# Mutating an antibody against a Nocardia immunity protein 35 domain

The target was an immunity protein 35 domain-containing protein from Nocardia.

Target sequence: MWSEAADLELLMDRLAAAGVAMLLRVDVERFDAGRPHWTVLLSGPALYPDNTIRVDAHGLGTGITRGLQRLREHDGDWEWLDDWV

Starting antibody Fv, numbered sequentially along each chain: VH: DVQLQESGPGLVKPSQSLSLTCSVTGYSKTFFLRWSWIRQFPGNKLEWMGYISSSGSTNFNPSLKSRFSITRDTSKNQFFLKLNSVTTEDTATYYCTRSAVFNPSKTFWGQGTSVTVSS VL: DIQLTQTTSSLSASLGDRVTISCRASQDAYEEFNWYQQKPDGTVKLLIYYEDSLASGVPSRFTASGSGRDYSLAISNLEQEDIATYFCQQDRNHLITFGGGTKLEIK

Computed backbone of the complex, before any changes:
């Protein structure tokens, strides 16, 4: 758990260096309703003018996987993601 | 492509320890990897035994009751199973696998190695 | 933990048929649900991950559906190479478990 968190920190720092903010959020109301309660939000200058990539999922792993897949397909230089996924 | 190959003894006596090696080739640098051991009993039932992550954290099946451990030698691209105090119920084909947490499509299995526990 | 039940242990079909393999979870598994193929020689390959996503290199005649507790794998236009045992697998709640398998035979 702790060491996987350190890898996530490195990923999030690398995303920031590329102009992408990553926000990971659990939503209490969606959790209580049994709906996809994890949100992964990618935003920042590298995604302008599209502004954001948002994924809602029941699991954080699913959310990050799908979010990074969409980023990989976005305009820009995203081949470095292949080292992380 | 990543390739995995299990190796080790095919016969182990009851009460002894089973040790297996998984050798990994074609490995590229990827964060968020998990290296796992899975076994298949006679009758085809599959049991996940546990994994070790690229950062060294572990997650083991509680049914193995601390008899089981996984270690890695990153310099040789190998990871290892140790299962203590074996019985005939540990007779199985043992597979090693590598998965990527954020890209499950890139999950690879070895060919499997047959282990018999018998006097 | 979540137990997976494949009530059909073996299934027979003809080339070109469409078959459906079912798997039921004892608790909601949501997206953390996968399908594997094991060939007669023991070779294992991921077919479907996250309920319905096709793994790399898997033909589009494989499809999957379901959510919560009831899942199915469909194989259309059966080919000889589809002779295998098919396992469902879940990764919810930190304990990975597999179904008992469904052996598919062509005839």
């Amino acid at each position: 758990m702790w060491s996987e968190a350190a890898d996530l920190e490195l990923l999030m720092d690398r995303l920031a260096a590329a102009g992408v903010a990553m926000l990971l959020r659990v939503d209490v109301e969606r959790f209580d309703a049994g709906r996809p309660h994890w949100t992964v939000l990618l935003s920042g200058p590298a995604l302008y003018p599209d502004n954001t990539i948002r994924v809602d999922a029941h699991g954080l792993g699913t959310g990050i996987t799908r979010g990074l897949q969409r980023l990989r397909e976005h305009d820009g230089d995203w081949e470095w993601l292949d080292d992380w996924v | 492509d990543v390739q995995l190959q299990e190796s080790g003894p095919g016969l182990v006596k009851p009460s002894q320890s089973l040790s297996l090696t998984c050798s990994v080739t074609g490995y590229s640098k990827t964060f968020f990897l998990r290296w796992s051991w899975i076994r298949q009993f006679p009758g085809n039932k599959l049991e996940w035994m546990g994994y070790i992550s690229s950062s060294g954290s572990t997650n083991f099946n509680p049914s193995l009751k601390s008899r089981f451990s996984i270690t890695r030698d990153t310099s040789k691209n190998q990871f290892f199973l140790k299962l203590n105090s074996v019985t005939t119920e540990d007779t199985a084909t043992y597979y090693c696998t590598r998965s990527a947490v954020f890209n499950p499509s890139k999950t690879f299995w070895g060919q499997g190695t047959s282990v018999t526990v018998s006097s | 933990d979540i137990q997976l039940t494949q009530t059909t242990s073996s299934l027979s079909a003809s080339l070109g048929d469409r078959v459906t393999i079912s798997c039921r979870a004892s608790q909601d598994a949501y997206e953390e649900f996968n399908w594997y193929q094991q060939k007669p020689d023991g070779t294992v390959k991921l077919l479907i991950y996250y309920e319905d996503s096709l793994a790399s290199g898997v033909p589009s005649r494989f499809t999957a559906s379901g959510s919560g507790r009831d899942y199915s794998l469909a194989i259309s236009n059966l080919e000889q190479e589809d002779i295998a045992t098919y396992f469902c697998q879940q990764d919810r709640n930190h304990l990975i478990t597999f179904g008992g398998g469904t052996k598919l035979e062509i005839k």

Every structure, and every gain, loss or tie in binding, was computed rather than measured.

## 1. Heavy S55P, F102H and N103R

The starting antibody was the first reference. Heavy S55 in CDR-H2 hydrogen-bonded to target S3. In CDR-H3, heavy F102 lay against target G61 and I64 and bonded through its backbone to T65, while heavy N103 touched target V85.

Replacing all three weakened predicted binding. No reliable pose emerged, so the cause remained unclear, though histidine may have suited the nonpolar target I64 less well than phenylalanine.

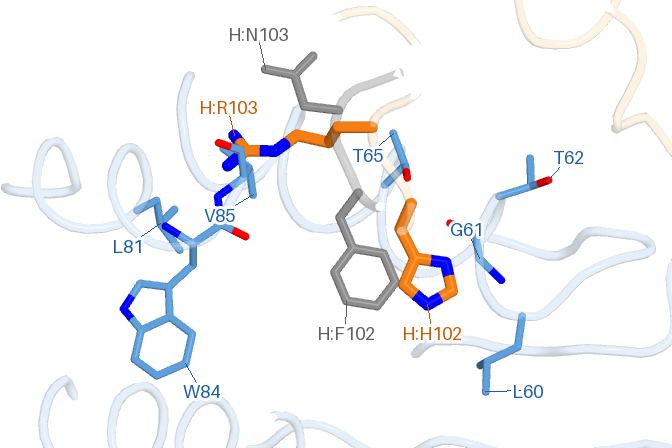
Heavy F102H and N103R laid onto the reference pose near target G61, T65 and V85, with old side chains gray, new ones orange and target residues blue. Only one of the repeated predictions is pictured each time, with dashes for its possible hydrogen bonds; some don't hold up in repeat predictions, and the text doesn't count them.

## 2. Heavy F32Y, R34H and S57P

In CDR-H1, heavy F32 nestled among target D7, L8, L11 and W84, and heavy R34 formed a salt bridge with target E4. Heavy S57 in CDR-H2 grazed target M1 and S3.

Predicted binding was far weaker, and the antibody could not be placed with confidence. Adding a hydroxyl to a largely hydrophobic patch and removing a positive charge were both plausible costs.

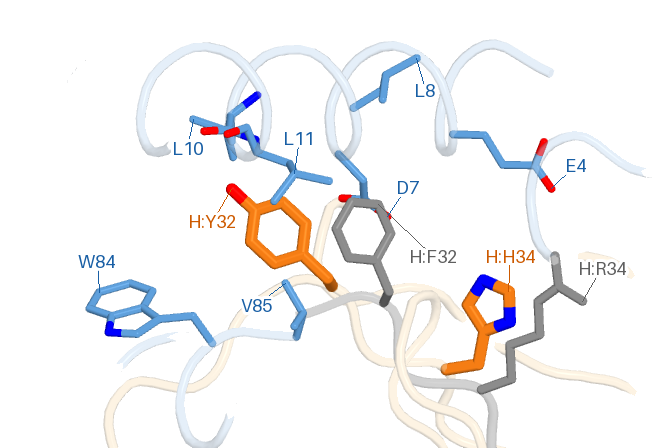
Heavy F32Y and R34H near target E4, D7, L11 and W84.

## 3. Heavy A100N

The small methyl side chain of heavy A100, in CDR-H3, only brushed target V85.

Asparagine made predicted binding far stronger, and this design became the reference. Heavy N100 rested against target V85 and hydrogen-bonded to the backbone of W84. Heavy F32 also reached target V85, although light Y50 lost a hydrogen bond to target T65. The amide probably helped by spanning a gap and giving the target's backbone a polar partner, which alanine's side chain could not do.

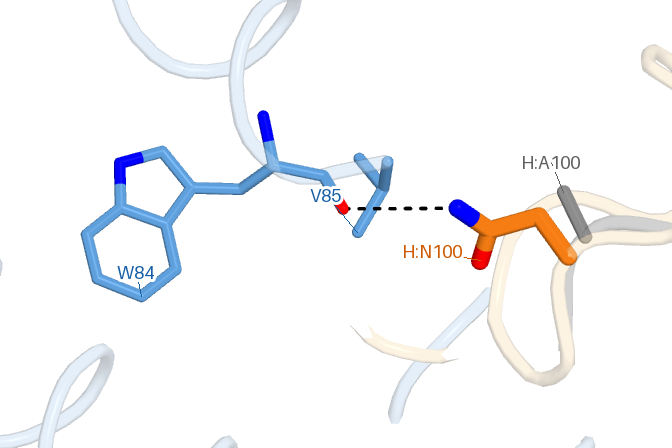
Heavy A100N beside target W84 and V85.

## 4. Heavy F31R, S55A and S99E

Heavy F31 in CDR-H1 touched target D7 and W84, and heavy S55 touched target S3. Heavy S99 in CDR-H3 had no lasting contact.

Predicted binding grew stronger, so all three mutations were carried forward. Heavy R31 lay along target L10 and W84 and bonded to the W84 backbone. Heavy A55 grazed target E4, and heavy E99 found no steady partner. Elsewhere, heavy K29 gained a hydrogen bond to the target D83 backbone and heavy S53 one to target E4. Heavy F32 traded target L8 for L10, and heavy N100 lost its bond to target W84. Arginine's blend of a long nonpolar stem and a polar tip may have helped, but its contribution was not isolated.

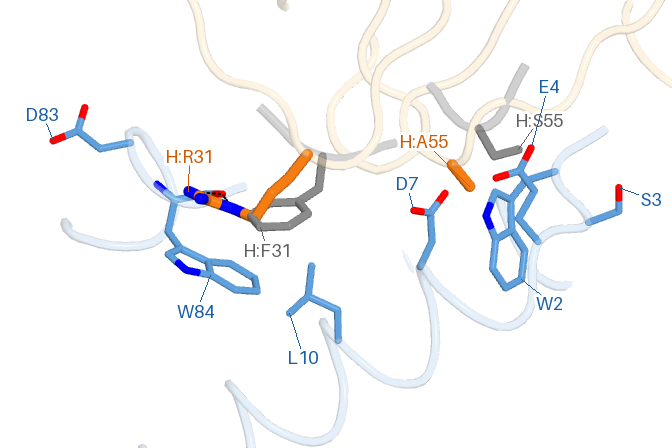
Heavy F31R and S55A near target S3, E4, L10 and W84.

## 5. Light Y50M, E51L and L95P

In CDR-L2, light Y50 rested on target T62 and T65 and bonded through its backbone to R66, which light E51 only skimmed. Light L95 in CDR-L3 made no steady contact.

With stronger predicted binding, this design became the reference. Light M50 kept the tyrosine's contacts and also pressed against target R66, while light L51 and P95 had no steady partners. Light E32 gained a hydrogen bond to target T62, though heavy R34 and V101 lost contacts. Flexible methionine may have fitted the target helix better, but the other mutations could have acted indirectly.

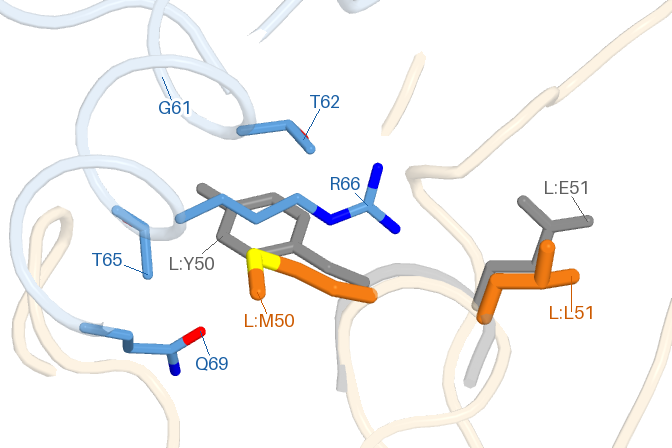
Light Y50M and E51L beside target T62, T65 and R66.

## 6. Light E31D

Light E31 in CDR-L1 hydrogen-bonded to target H58, touched T62 and formed a salt bridge with R66.

Predicted binding was essentially unchanged, and the reference stayed. The shorter aspartate lost target H58 and T62 but kept the salt bridge, suggesting that charge mattered more here than reach.

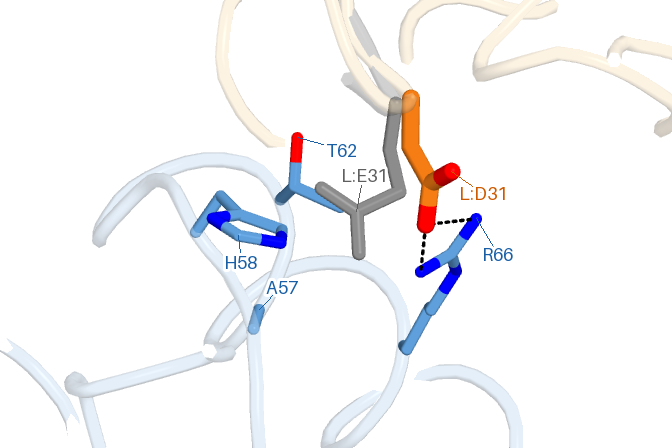
Light E31D near target H58, T62 and R66.

## 7. Heavy R31V and S53K, light Y30S

Heavy R31 engaged target L10 and W84, heavy S53 in CDR-H2 bonded to target E4, and light Y30 in CDR-L1 leaned on target H58.

The combination left predicted binding far weaker, with no trustworthy pose to inspect. Valine and serine may have been too short to preserve the packing, and any attraction between lysine and target E4 evidently did not compensate.

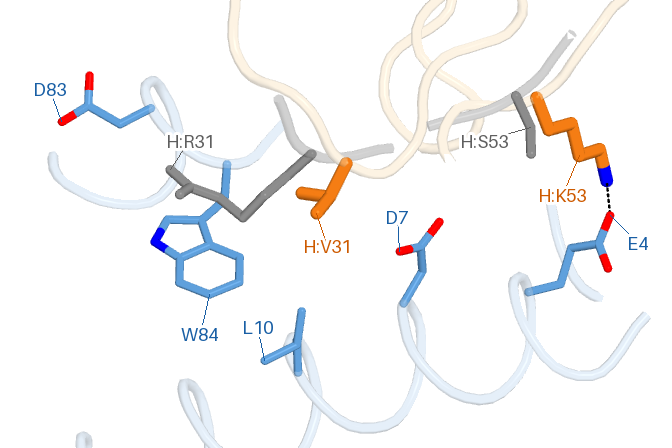
Heavy R31V and S53K near target E4, L10 and W84.

## 8. Heavy T30P, light S53N and R92Y

Neither heavy T30 in CDR-H1 nor light S53 in CDR-L2 had a steady contact. Light R92 in CDR-L3 lay against target H58 and hydrogen-bonded to its backbone.

Predicted binding weakened. Light Y92 scarcely reached target H58, light N53 skimmed target R66 and Q69, and heavy P30 remained unengaged. Heavy K29 also lost a bond to the target V85 backbone. The missing backbone bonds offered a likely explanation.

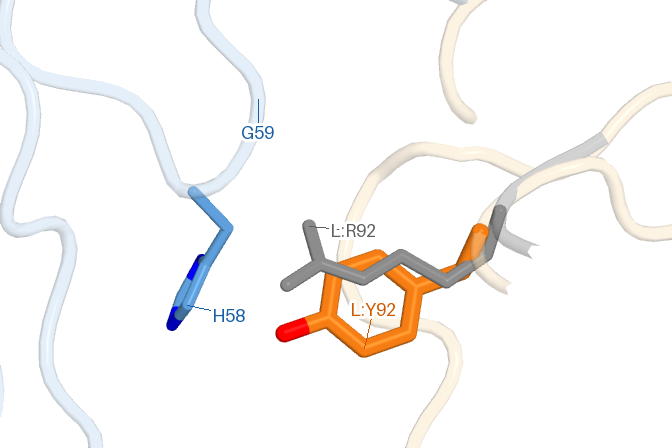
Light R92Y beside target H58 and G59.

## 9. Heavy S105L

Heavy S105 sat in CDR-H3 without consistently touching the target.

Leucine left predicted binding about the same and was not kept. It found no partner either, and the gains and losses around it, including heavy K106 bonding to the target V85 backbone in place of heavy K29, apparently balanced out.

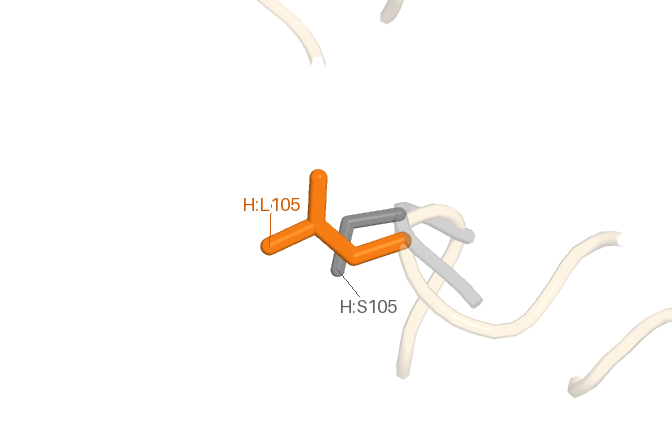
Heavy S105L, with no target residue near enough to draw.

## 10. Heavy F32L, light Y30N and E31R

Heavy F32 contacted target D7, L10, L11, W84 and V85. Light Y30 and E31 both met target H58, and the glutamate also paired with target R66.

This design had far weaker predicted binding and no dependable pose. Reversing the charge beside target R66 probably turned attraction into repulsion, although removing the aromatic rings could also have contributed.

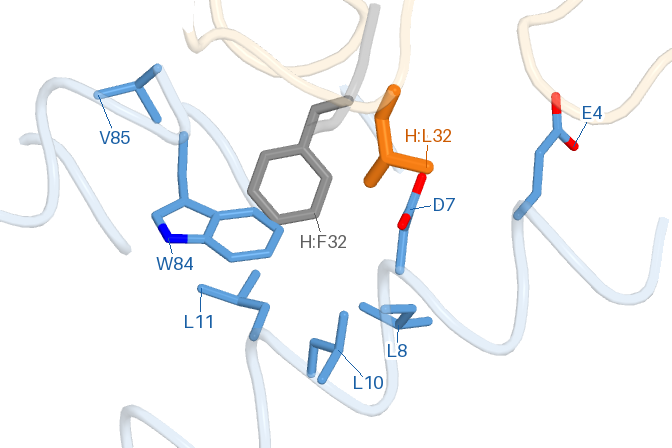
Heavy F32L among target D7, L10, L11, W84 and V85.

## 11. Heavy F102G

The ring of heavy F102 lay against target L11 and I64, bridging two helices.

Without it, predicted binding was far weaker. Glycine made only a backbone hydrogen bond to target T65, and heavy K29 and R31 lost their bonds to the target backbone at D83 to V85. This lone mutation showed the phenylalanine's importance, probably as a hydrophobic anchor, though glycine may also have loosened the loop.

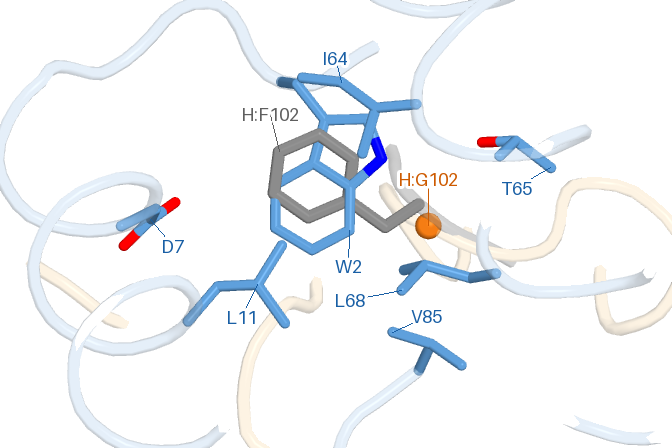
Heavy F102G near target L11, I64 and T65.

## 12. Heavy R31L and R34T, light R92Y

Heavy R31 bonded to the backbone of target W84, and light R92 to that of target H58. Heavy R34 no longer had a steady contact.

Replacing these arginines made predicted binding much weaker. Heavy L31 touched target D7 and W84 and bonded to the latter backbone to backbone. Heavy T34 was unengaged, and light Y92 merely brushed target H58. Heavy K29 lost its bonds to the target backbone and heavy F32 slipped off target W84, suggesting a looser hold on that region.

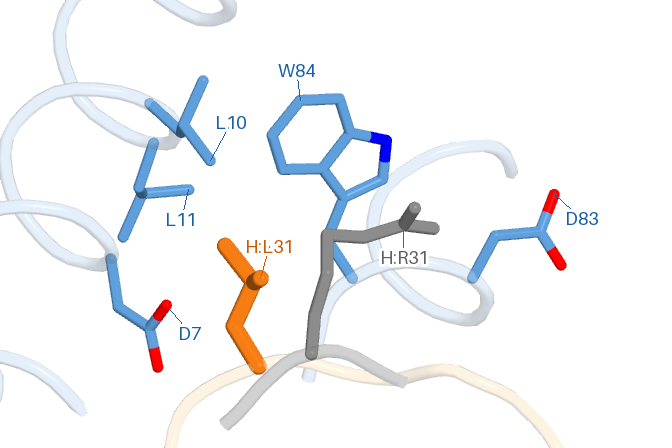
Heavy R31L near target D7, L10 and W84.

## 13. Heavy R31I, light E31D and M50Y

Heavy R31 spanned target L10 and W84, light E31 met target H58, T62 and R66, and light M50 covered target T62, T65 and R66.

Predicted binding came out far weaker. Heavy I31 retained only packing against target W84, while light D31 kept its salt bridge. Light Y50 contacted target G61, T62 and T65 but no longer packed against R66. Since light E31D alone had been neutral, suspicion fell on the other two mutations.

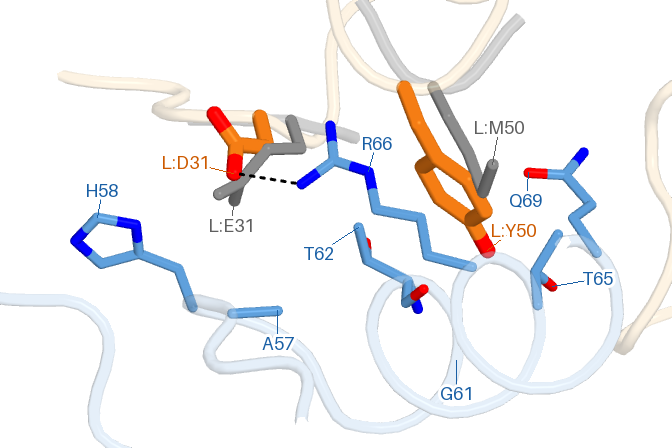
Light E31D and M50Y near target H58, T62, T65 and R66.

## 14. Heavy S57A and V101F, light E31D

Heavy S57 hydrogen-bonded to target E4, heavy V101 in CDR-H3 grazed target T65, and light E31 engaged target H58, T62 and R66.

The result was weaker predicted binding. Heavy A57 only brushed target S3, heavy F101 met target D7, and light D31 kept just the salt bridge. Losing the serine hydroxyl or setting a bulky ring against an acidic residue may have been responsible.

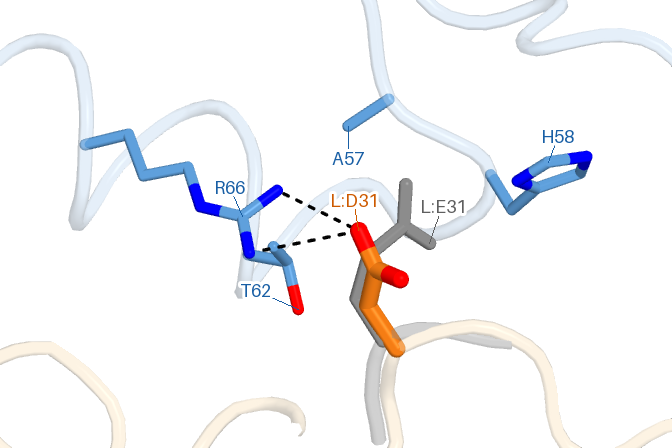
Light E31D beside target A57, H58, T62 and R66.

## 15. Heavy R31H, F32L and V101H

Heavy R31 and F32 shared target L10 and W84, with the phenylalanine also reaching D7, L11 and V85. Heavy V101 lay at the edge of target T65.

Predicted binding was weaker than for the reference. Heavy H31 touched target D83 and W84 without the backbone bond, and heavy L32 fell short of target V85. New polar contacts, including heavy H101 with target D7 and heavy R34 with target E4, apparently did not repay the losses.

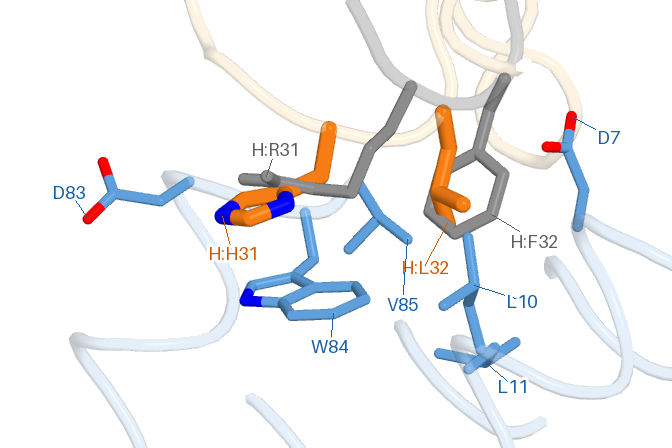
Heavy F32L and R31H near target L10, D83, W84 and V85.

## 16. Heavy K29V, F32H and N100L

Heavy K29 in CDR-H1 bonded to the target backbone at D83 and V85, and heavy N100 did so at V85. Heavy F32 filled the neighboring hydrophobic patch.

Together these mutations weakened predicted binding. Heavy V29 lost steady contact, heavy H32 kept only target L10 and W84, and heavy L100 touched target W84 and V85 without a hydrogen bond. Nonpolar side chains could not replace the bonds to the backbone, which probably compounded the reduced packing at heavy position 32.

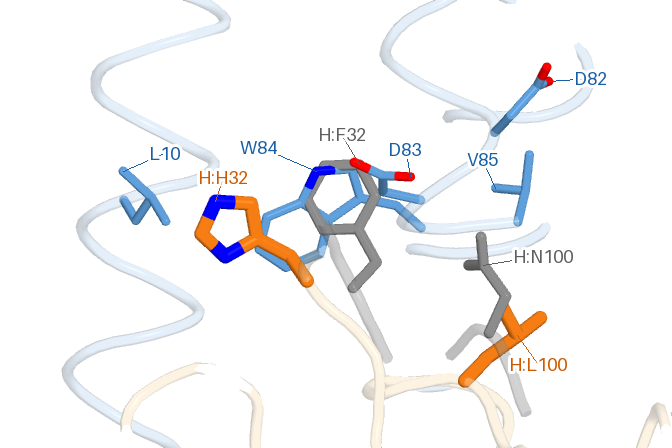
Heavy F32H and N100L near target L10, W84 and V85, with the reference laid onto the new pose.

## 17. Heavy R31L and F102R, light D91E

Heavy R31 held target L10 and W84, and heavy F102 sat against target L11 and I64. Light D91 in CDR-L3 had no steady partner.

Predicted binding was much weaker, and the pose shifted. Heavy R102 formed a salt bridge with target E4 and still touched I64, but left L11. Heavy L31 spread over target D7, L10, L11 and W84, while light E91 stayed unengaged. As in design 12, heavy K29 lost its bonds and heavy F32 left target W84. A charge probably suited this hydrophobic site poorly, though heavy R31L could have shared the blame.

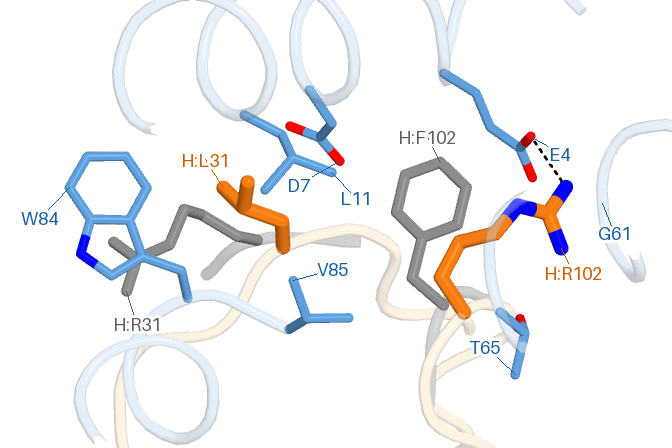
Heavy F102R and R31L near target E4, D7, L11 and W84.

## The best design and what the target favored

Design 5 was the best overall, with far stronger predicted binding than the start and a confidently modelled interface. It carried heavy F31R, S55A, S99E and A100N with light Y50M, E51L and L95P.

Final sequence: VH: DVQLQESGPGLVKPSQSLSLTCSVTGYSKTRFLRWSWIRQFPGNKLEWMGYISSAGSTNFNPSLKSRFSITRDTSKNQFFLKLNSVTTEDTATYYCTRENVFNPSKTFWGQGTSVTVSS VL: DIQLTQTTSSLSASLGDRVTISCRASQDAYEEFNWYQQKPDGTVKLLIYMLDSLASGVPSRFTASGSGRDYSLAISNLEQEDIATYFCQQDRNHPITFGGGTKLEIK

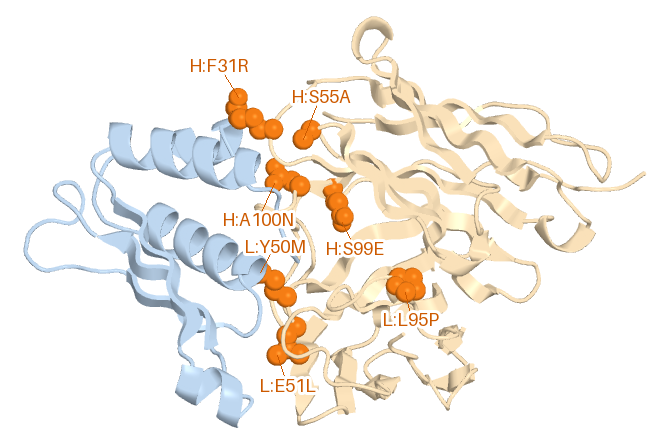
The whole final complex, with the target pale blue, the antibody pale orange and side chains that differ from the start as orange spheres.

The predictions favored phenylalanines at heavy 32 and 102, covering the hydrophobic surface of target L10, L11, I64 and W84. Beside them, they favored side chains able to hydrogen-bond to the target backbone from D83 to V85: heavy K29, R31 and N100. The evidence was clearest for heavy N100 and F102, whose effects were isolated by single mutations.

Around this core, the favored design offered small hydroxyl groups, heavy S53 and S57, to target E4. Light Y30 and R92 met target H58, light M50 followed the target helix from T62 to R66, and either glutamate or aspartate at light 31 paired with target R66.

The predictions argued against removing the heavy F102 ring. More tentatively, because the mutations came in groups, they disfavored replacing heavy F32, putting aliphatic residues at heavy 29, 31 or 100, placing tyrosine at light 92, and reversing the charge at light 31. New salt bridges to target E4 did not rescue designs that disturbed the core.